# Refining an antibody Fv against a Thiothrix anti-anti-sigma factor

The Fv covered a largely helical surface of the anti-anti-sigma factor from Thiothrix eikelboomii, taking in two helical stretches, the loops that follow them and part of a nearby strand. Every structure here, and every gain, loss or tie, was computed rather than measured.

Target sequence: MSITENSIRISRQADHTVITLQGVLDQELSSNLVPLVSKVAPPIIFDLRQVSYVTAAGSRVILGYYQSFGVKPILRYANQNIIELLDLTGTLNYVSLAEDEPITTAN

Starting Fv: VH: EVQLQESGAELMKPGASVKISCKATGYTNTSYFMEWIKQRPGHSLEWIGEILLSNSETYYNEKVKGKVTFTADASSNTAYMQLSSLTSEDSAVYYCARYDFEFDYWGQGTTLTVSS VL: DIELTQSPATLSVTPGDSVSLSCRASQSVKKILHWYQQKSHESPRLLIKYASTLASGIPSRFSGSGSGTDFTLSINSVETEDFGVYFCQQFYSNRTTFGGGTKLDIK

In silico complex, binder last:
Amino acid sequence: MSITENSIRISRQADHTVITLQGVLDQELSSNLVPLVSKVAPPIIFDLRQVSYVTAAGSRVILGYYQSFGVKPILRYANQNIIELLDLTGTLNYVSLAEDEPITTAN
Amino acid sequence: EVQLQESGAELMKPGASVKISCKATGYTNTSYFMEWIKQRPGHSLEWIGEILLSNSETYYNEKVKGKVTFTADASSNTAYMQLSSLTSEDSAVYYCARYDFEFDYWGQGTTLTVSS
Amino acid sequence: DIELTQSPATLSVTPGDSVSLSCRASQSVKKILHWYQQKSHESPRLLIKYASTLASGIPSRFSGSGSGTDFTLSINSVETEDFGVYFCQQFYSNRTTFGGGTKLDIK
Repeated sequence: MSITENSIRISRQADHTVITLQGVLDQELSSNLVPLVSKVAPPIIFDLRQVSYVTAAGSRVILGYYQSFGVKPILRYANQNIIELLDLTGTLNYVSLAEDEPITTAN
Repeated sequence: EVQLQESGAELMKPGASVKISCKATGYTNTSYFMEWIKQRPGHSLEWIGEILLSNSETYYNEKVKGKVTFTADASSNTAYMQLSSLTSEDSAVYYCARYDFEFDYWGQGTTLTVSS
Repeated sequence: DIELTQSPATLSVTPGDSVSLSCRASQSVKKILHWYQQKSHESPRLLIKYASTLASGIPSRFSGSGSGTDFTLSINSVETEDFGVYFCQQFYSNRTTFGGGTKLDIK
């Protein structure tokens, strides 16, 4: 696991999209993430297995998806520090936490 | 400010190929999709497909399979669309576009005329 | 593909009139619908995003409403610069589609 190299990978499936993030979801990675996800249809999954930390900027991108699409993004493998930051920033109420749950069609 | 600048108008003969470019300026990030949209005279807008600038991953409208090829040069933040085996049905304005949550960015359009 | 049907095809009005333009989707797109204005030989201009949010720099005489399958663009007190063609666009699916357009003409 490389915690010093940020990256974004996208995987489009028939009924959902997975955004795999690596490193730190800081202001720089967040600014790269915004134009990528702004037209990605729900459901969207953020895979955070290789993410060590999320800053307030990263939290705002995740919240921004919900605010734009009206559908909660799904977070997979968020570590406890990430969950606590999302809670502190008020973003946790606007995501769905899932690691192994099947993807379902949502309203 | 982000701007998308497309290559100039093209007058082509049937059967030829053409390559249209779209360069993004005012923005150095390449982790975004460049969208391609066709508009025939008197018709609505038609989505052709998209390319992820950073790795050249492409997604095409099935209706254009075999007609259109997208490429990209991430180092120059430029996307390309090649149309092959041109017919009069390819005569249109071709737009590139990029979106974010706040704004749409559209190129000025490239007019392609295919005539014998 | 999700089909968008706009009506009427053409609407002839006098400056100062108020108008409403319809866009209907073949299946629900929730609120993931944009409205554009296009003048002859120009790129489309975003007016309304996510069904009802006024885009930056757009006059308040423009408004949007609706969700699901039935959407309306309203122009209060049409001005001479408002004449042109209006399109709706959905991107609720990864295959975006556009309506056929409504031409707003001077009477």

Antibody residues are marked HC or LC for the heavy or light chain and numbered sequentially along each; unmarked residues are the target's. Initially, HC F101 lay against both helices, HC E50 formed a salt bridge with R12, and HC Y99 and LC F91 rested on K39. Each round was compared with the reference, the best design up to that point.

## Round 1: HC Y27R and LC F91E

The way I see it, this pair was a large loss for predicted binding. HC Y27 had only grazed S31 and P35, whereas LC F91 had leaned on K39 and F69. The variant could not be placed reliably. I suspect the lost aromatic packing, but the two substitutions were not separated.

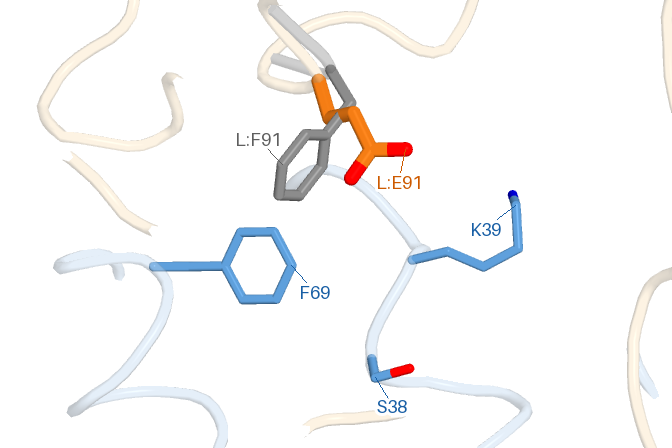
LC F91E is shown near S38, K39 and F69, with the old side chain gray, the new one orange and target residues blue. Here and below, any dashes link polar atoms that lie close in one sampled model; the discussion ignores those that don't recur across predictions.

## Round 2: HC S31N

Here's my read on HC S31N: a gain in predicted affinity, making it the new reference. The serine had merely brushed N32, P35 and L36, while the asparagine formed a backbone-to-backbone hydrogen bond with L36. Since that bond uses no side-chain atoms, the substitution may have helped by adjusting how CDR-H1 sat.

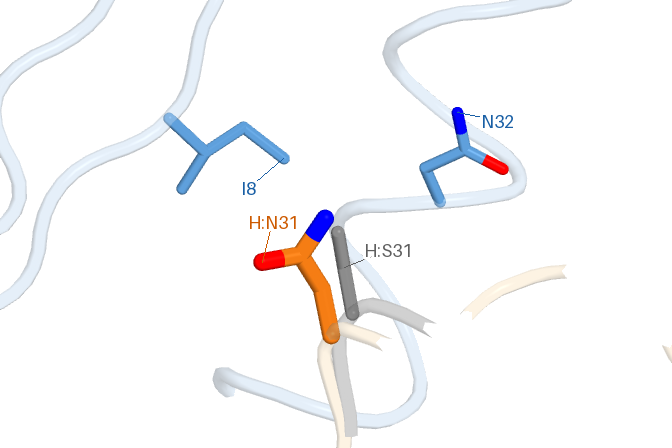
HC S31N is shown with I8 and N32.

## Round 3: HC F101W

Versus the reference, HC F101W was predicted to be the weaker binder, and was dropped. Both rings reached from CDR-H3 to V34, V37, S38, G64, Y65, S68 and F69. The larger indole found no new partner, and LC N94 lost its hydrogen bond to the A41 backbone, perhaps because the Fv shifted to accommodate the bulk.

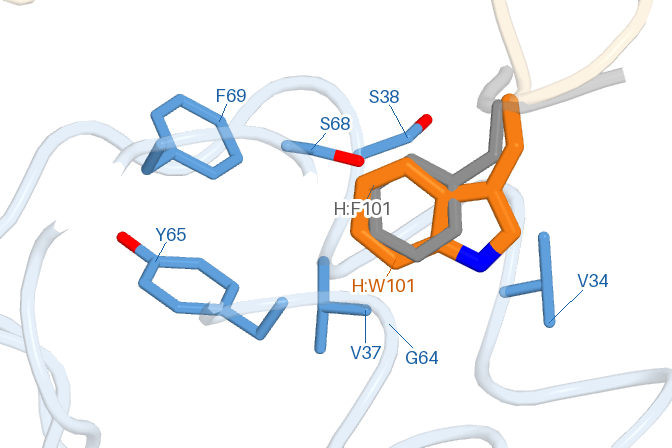
HC F101W is shown among V34, V37, S38, G64, Y65, S68 and F69.

## Round 4: HC Y27F and HC N31W

To my eye, this pair was a gain for modelled binding, and both were kept. HC W31 traded the backbone hydrogen bond for packing against I8, N32 and L36, although HC F33 came away from I10 and R12. HC Y27 had skimmed P35, and its replacement held no consistent contact. Covering two aliphatic side chains with an indole seems the likelier benefit, though neither substitution was tested alone.

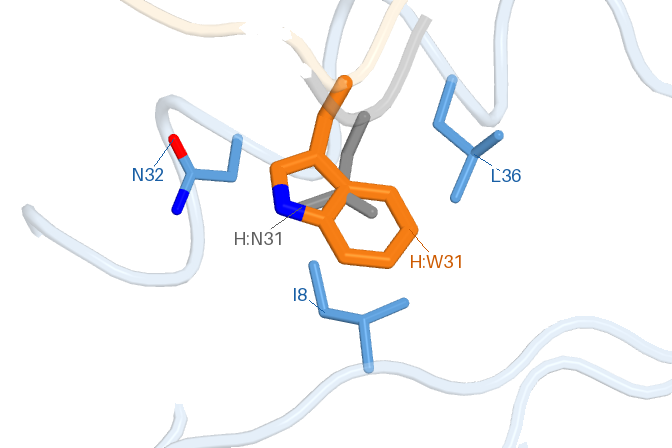
HC N31W is shown beside I8, N32 and L36.

## Round 5: HC W31S and LC N94I

My read on these two: a steep drop in predicted affinity. Serine removed the ring that had covered I8, N32 and L36. Isoleucine removed a CDR-L3 amide, where LC N94 had touched R12 and hydrogen-bonded to the A41 backbone. Either could have mattered, and no trustworthy pose emerged.

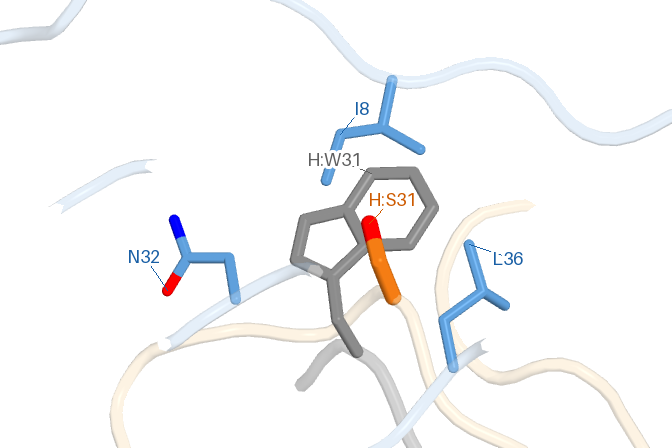
HC W31S is shown with I8, N32 and L36.

## Round 6: HC F101W

Against the current reference, HC F101W was predicted to be the stronger binder, and was carried forward. Here the phenylalanine had reached only V34, S38, S68 and F69. Tryptophan gave up F69 and a backbone hydrogen bond to S38, but added V37, G64, Y65 and a hydrogen bond to S68. The same substitution had lost in round 3, so the intervening CDR-H1 changes presumably altered how the ring could sit.

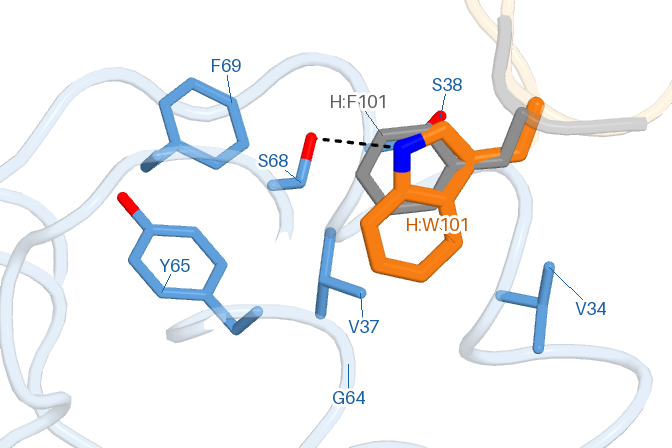
HC F101W is shown against V34, V37, S38, G64, Y65, S68 and F69.

## Round 7: HC N55G, HC Y99M and HC E102F

As I see it, this trio was a heavy loss for computed binding. HC Y99 had held K39 through packing and a backbone hydrogen bond, while methionine only grazed S38 and K39. HC F102 lost the glutamate's contact with V34, and HC G55 lost a faint one with I10. New contacts elsewhere, including HC E35 on K39, did not compensate. A disturbed CDR-H3 is my guess, though no single cause was isolated.

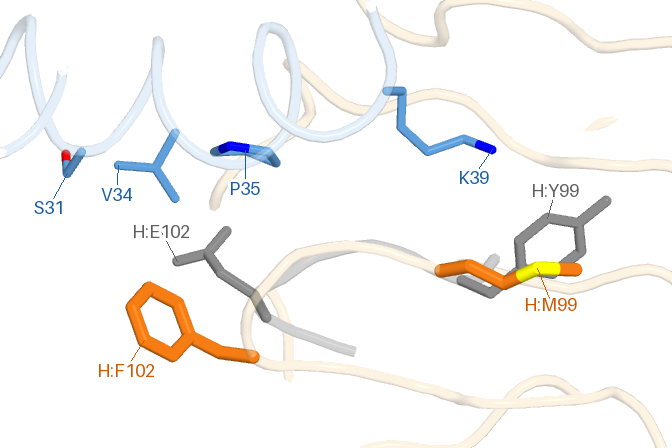
HC Y99M and HC E102F are shown with S31, V34, P35 and K39.

## Round 8: HC W31S, HC W101D and HC E102F

Here's my read on this set: a large loss in predicted affinity. It removed both interface tryptophans along with the glutamate beside V34, and left no dependable pose. Aspartate would plausibly be costly between the helices, where it would have to shed water to sit against V34, V37 and Y65.

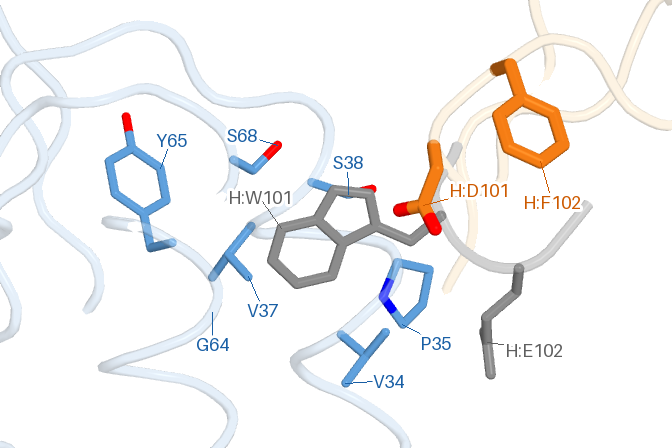
HC W101D and HC E102F, laid onto the earlier design's pose, are shown near V34, V37, S38, Y65 and S68.

## Round 9: LC I32V

Versus the reference, LC I32V was predicted to bind about equally well, so the isoleucine stayed. Both side chains rested on F69, suggesting that the extra carbon mattered little. Heavy-chain contacts shuffled both ways, with HC W101 gaining V61 and HC E102 losing V34, for example.

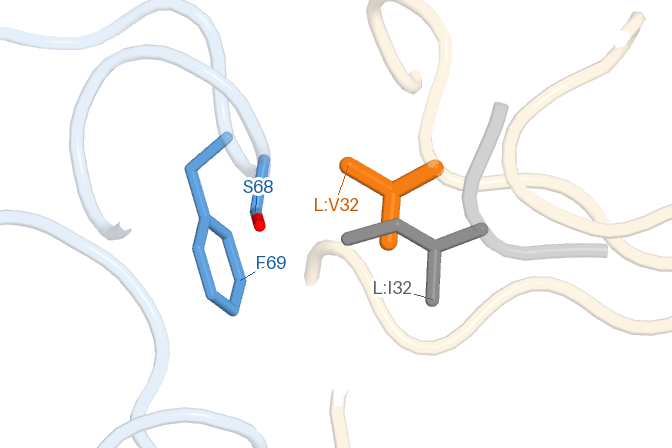
LC I32V is shown beside S68 and F69.

## Round 10: HC N55T, HC Y59L and LC K30N

The way I see it, these three were a gain for predicted binding, and all entered the reference. LC N30 kept the lysine's contact with F69 and added a hydrogen bond to the S68 backbone, while LC I32 also settled onto S68. HC T55 lost a marginal contact with I10, and HC L59 only brushed R12, where tyrosine had packed. A short amide suits exposed backbone near a helix end, but the credit belongs to the set.

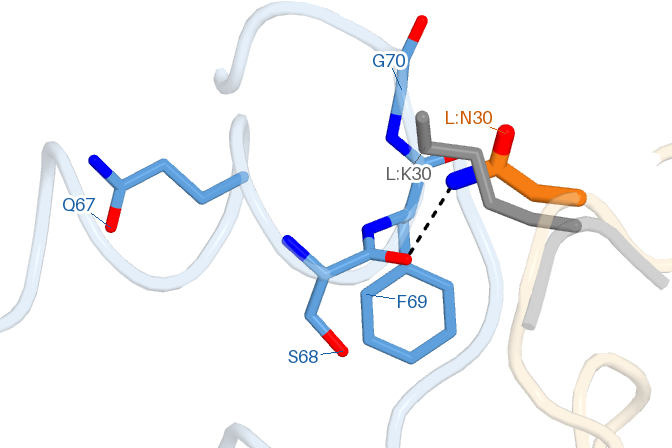
LC K30N is shown with Q67, S68, F69 and G70.

## Round 11: HC W31S and LC N30T

I read this pair as a sharp fall in modelled affinity. HC W31 had covered I8, N32 and L36 and shared a backbone hydrogen bond with L36; serine just skimmed N32, P35 and L36. LC T30 kept neither the bond to S68 nor the packing on F69. Both shorter side chains apparently lacked the reach.

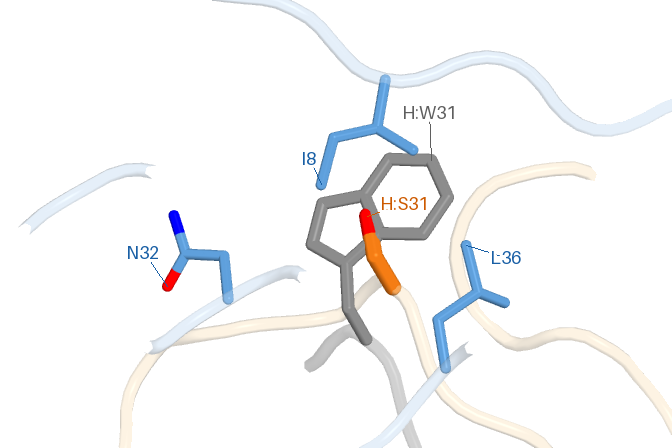
HC W31S is shown next to I8, N32 and L36.

## Round 12: LC Y92W

Next to the reference, LC Y92W was the weaker predicted binder. The ring kept P42 but exchanged F69 for V71. Although LC K31 gained a hydrogen bond to the Q67 backbone, those from HC Y99 to K39 and HC W101 to S68 disappeared. Extra bulk at this edge may have unsettled the centre.

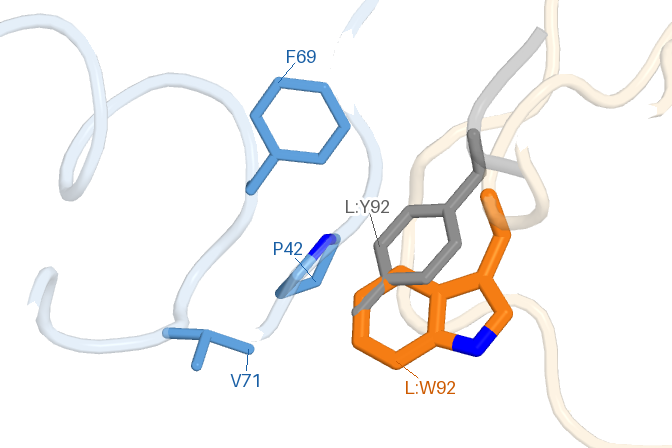
LC Y92W is shown with P42, F69 and V71.

## Round 13: LC Y50K and LC S93N

In my view, this pair was a large loss for computed binding. LC K50 sat more closely on S68 than the tyrosine had, and LC N93, like the serine, hardly met A41. Those local contacts do not explain the result. Farther off, HC Y32 left P35, HC D100 left K39, and the HC Y99 backbone hydrogen bond moved from K39 to S38.

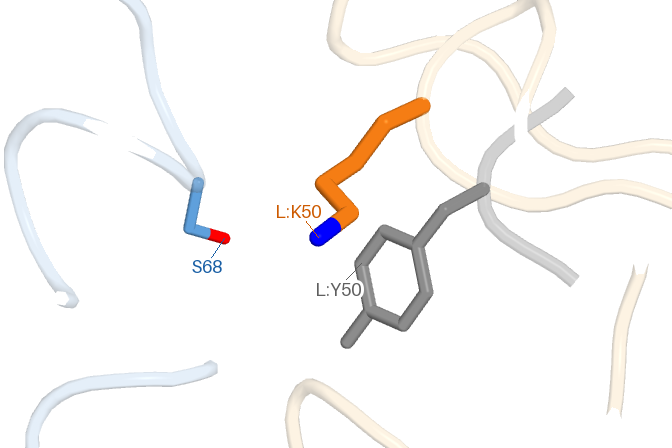
LC Y50K is shown beside S68.

## Round 14: LC F91I

My read on LC F91I: a loss in predicted affinity. Isoleucine still touched K39, as phenylalanine had, but HC Y99 and HC D100 both lost hold of that lysine. A flat ring may support the packing around it better than a branched side chain does.

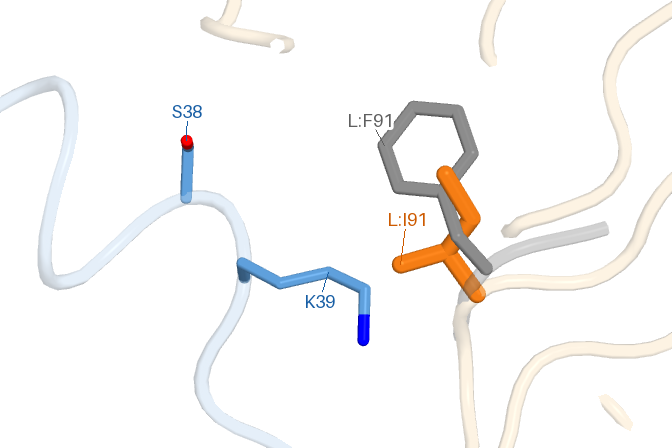
LC F91I is shown with S38 and K39.

## Round 15: LC N94E

Versus the reference, LC N94E was predicted to be a far weaker binder. Glutamate exchanged the hydrogen bond to the A41 backbone for a salt bridge with R12. Meanwhile HC Y99 lost its bond to K39, and HC D100 left P35 and K39. Unlike an amide, a carboxylate cannot donate a hydrogen bond, and the new ion pair may have drawn the Fv out of position.

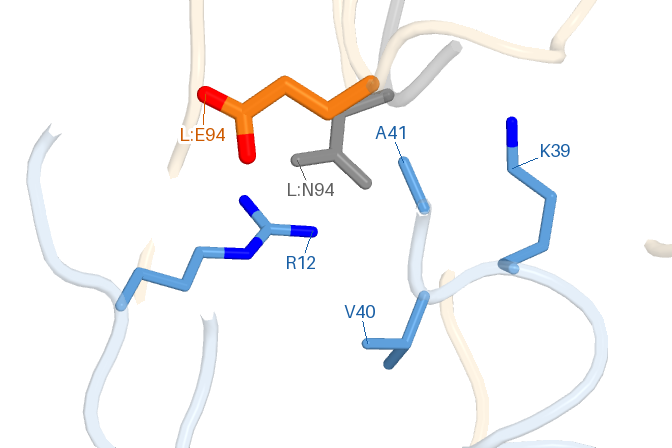
LC N94E is shown among R12, K39, V40 and A41.

## Round 16: HC N29L, HC F33E and LC F91E

As I see it, this trio was a severe loss for predicted binding. HC N29 had bonded to the S31 backbone and touched N32, HC F33 had covered R12, L36 and K39, and LC F91 had flanked K39. The variant had no reliable placement. Acids near arginine and lysine look attractive, but perhaps could not replace the rings' packing.

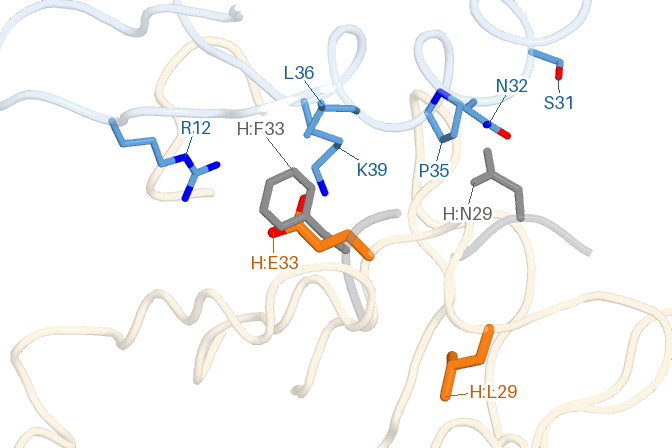
HC F33E and HC N29L, laid onto the earlier design's pose, are shown with R12, S31, N32, P35, L36 and K39.

## The final design

The best design came from round 10 and was predicted to bind far better than the start. It carried HC Y27F, HC S31W, HC N55T, HC Y59L, HC F101W and LC K30N.

Final Fv: VH: EVQLQESGAELMKPGASVKISCKATGFTNTWYFMEWIKQRPGHSLEWIGEILLSTSETLYNEKVKGKVTFTADASSNTAYMQLSSLTSEDSAVYYCARYDWEFDYWGQGTTLTVSS VL: DIELTQSPATLSVTPGDSVSLSCRASQSVNKILHWYQQKSHESPRLLIKYASTLASGIPSRFSGSGSGTDFTLSINSVETEDFGVYFCQQFYSNRTTFGGGTKLDIK

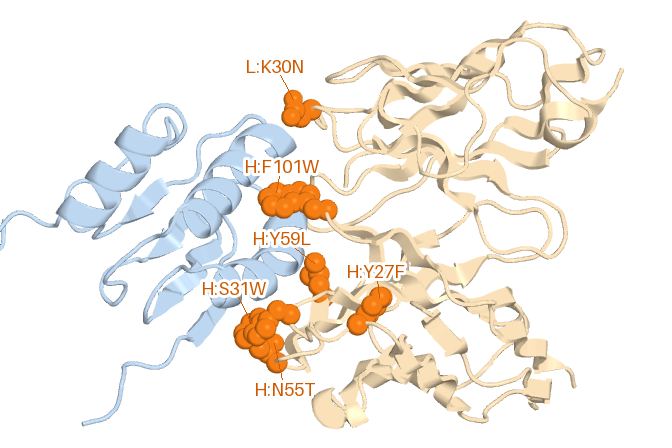
The whole final complex is shown with the target pale blue, the binder pale orange and side chains that differ from the start as orange spheres.

## What this target wants from a binder

The predictions favored two large aromatic anchors in a confidently modelled interface: HC W31 over I8, N32 and L36, and HC W101 across both helices. The second helped only after CDR-H1 had changed, so a rejected substitution can deserve another try.

Around K39 they favored the rings of HC F33, HC Y99 and LC F91, with HC D100 alongside, while HC E35 and HC E50 supplied salt bridges to K39 and R12 respectively. At the edges, the preferred design used asparagines: HC N29, LC N30 and LC N94 bonded to the backbones of S31, S68 and A41.

Single substitutions argued against a bulkier ring at LC 92, isoleucine at LC 91 and especially an acid at LC 94, whereas LC 32 tolerated valine. Every combination that returned HC 31 to serine or replaced an interface ring with an acid fared far worse. Above all, new contacts did not improve predicted binding when the hold of HC Y99 on K39 was disturbed.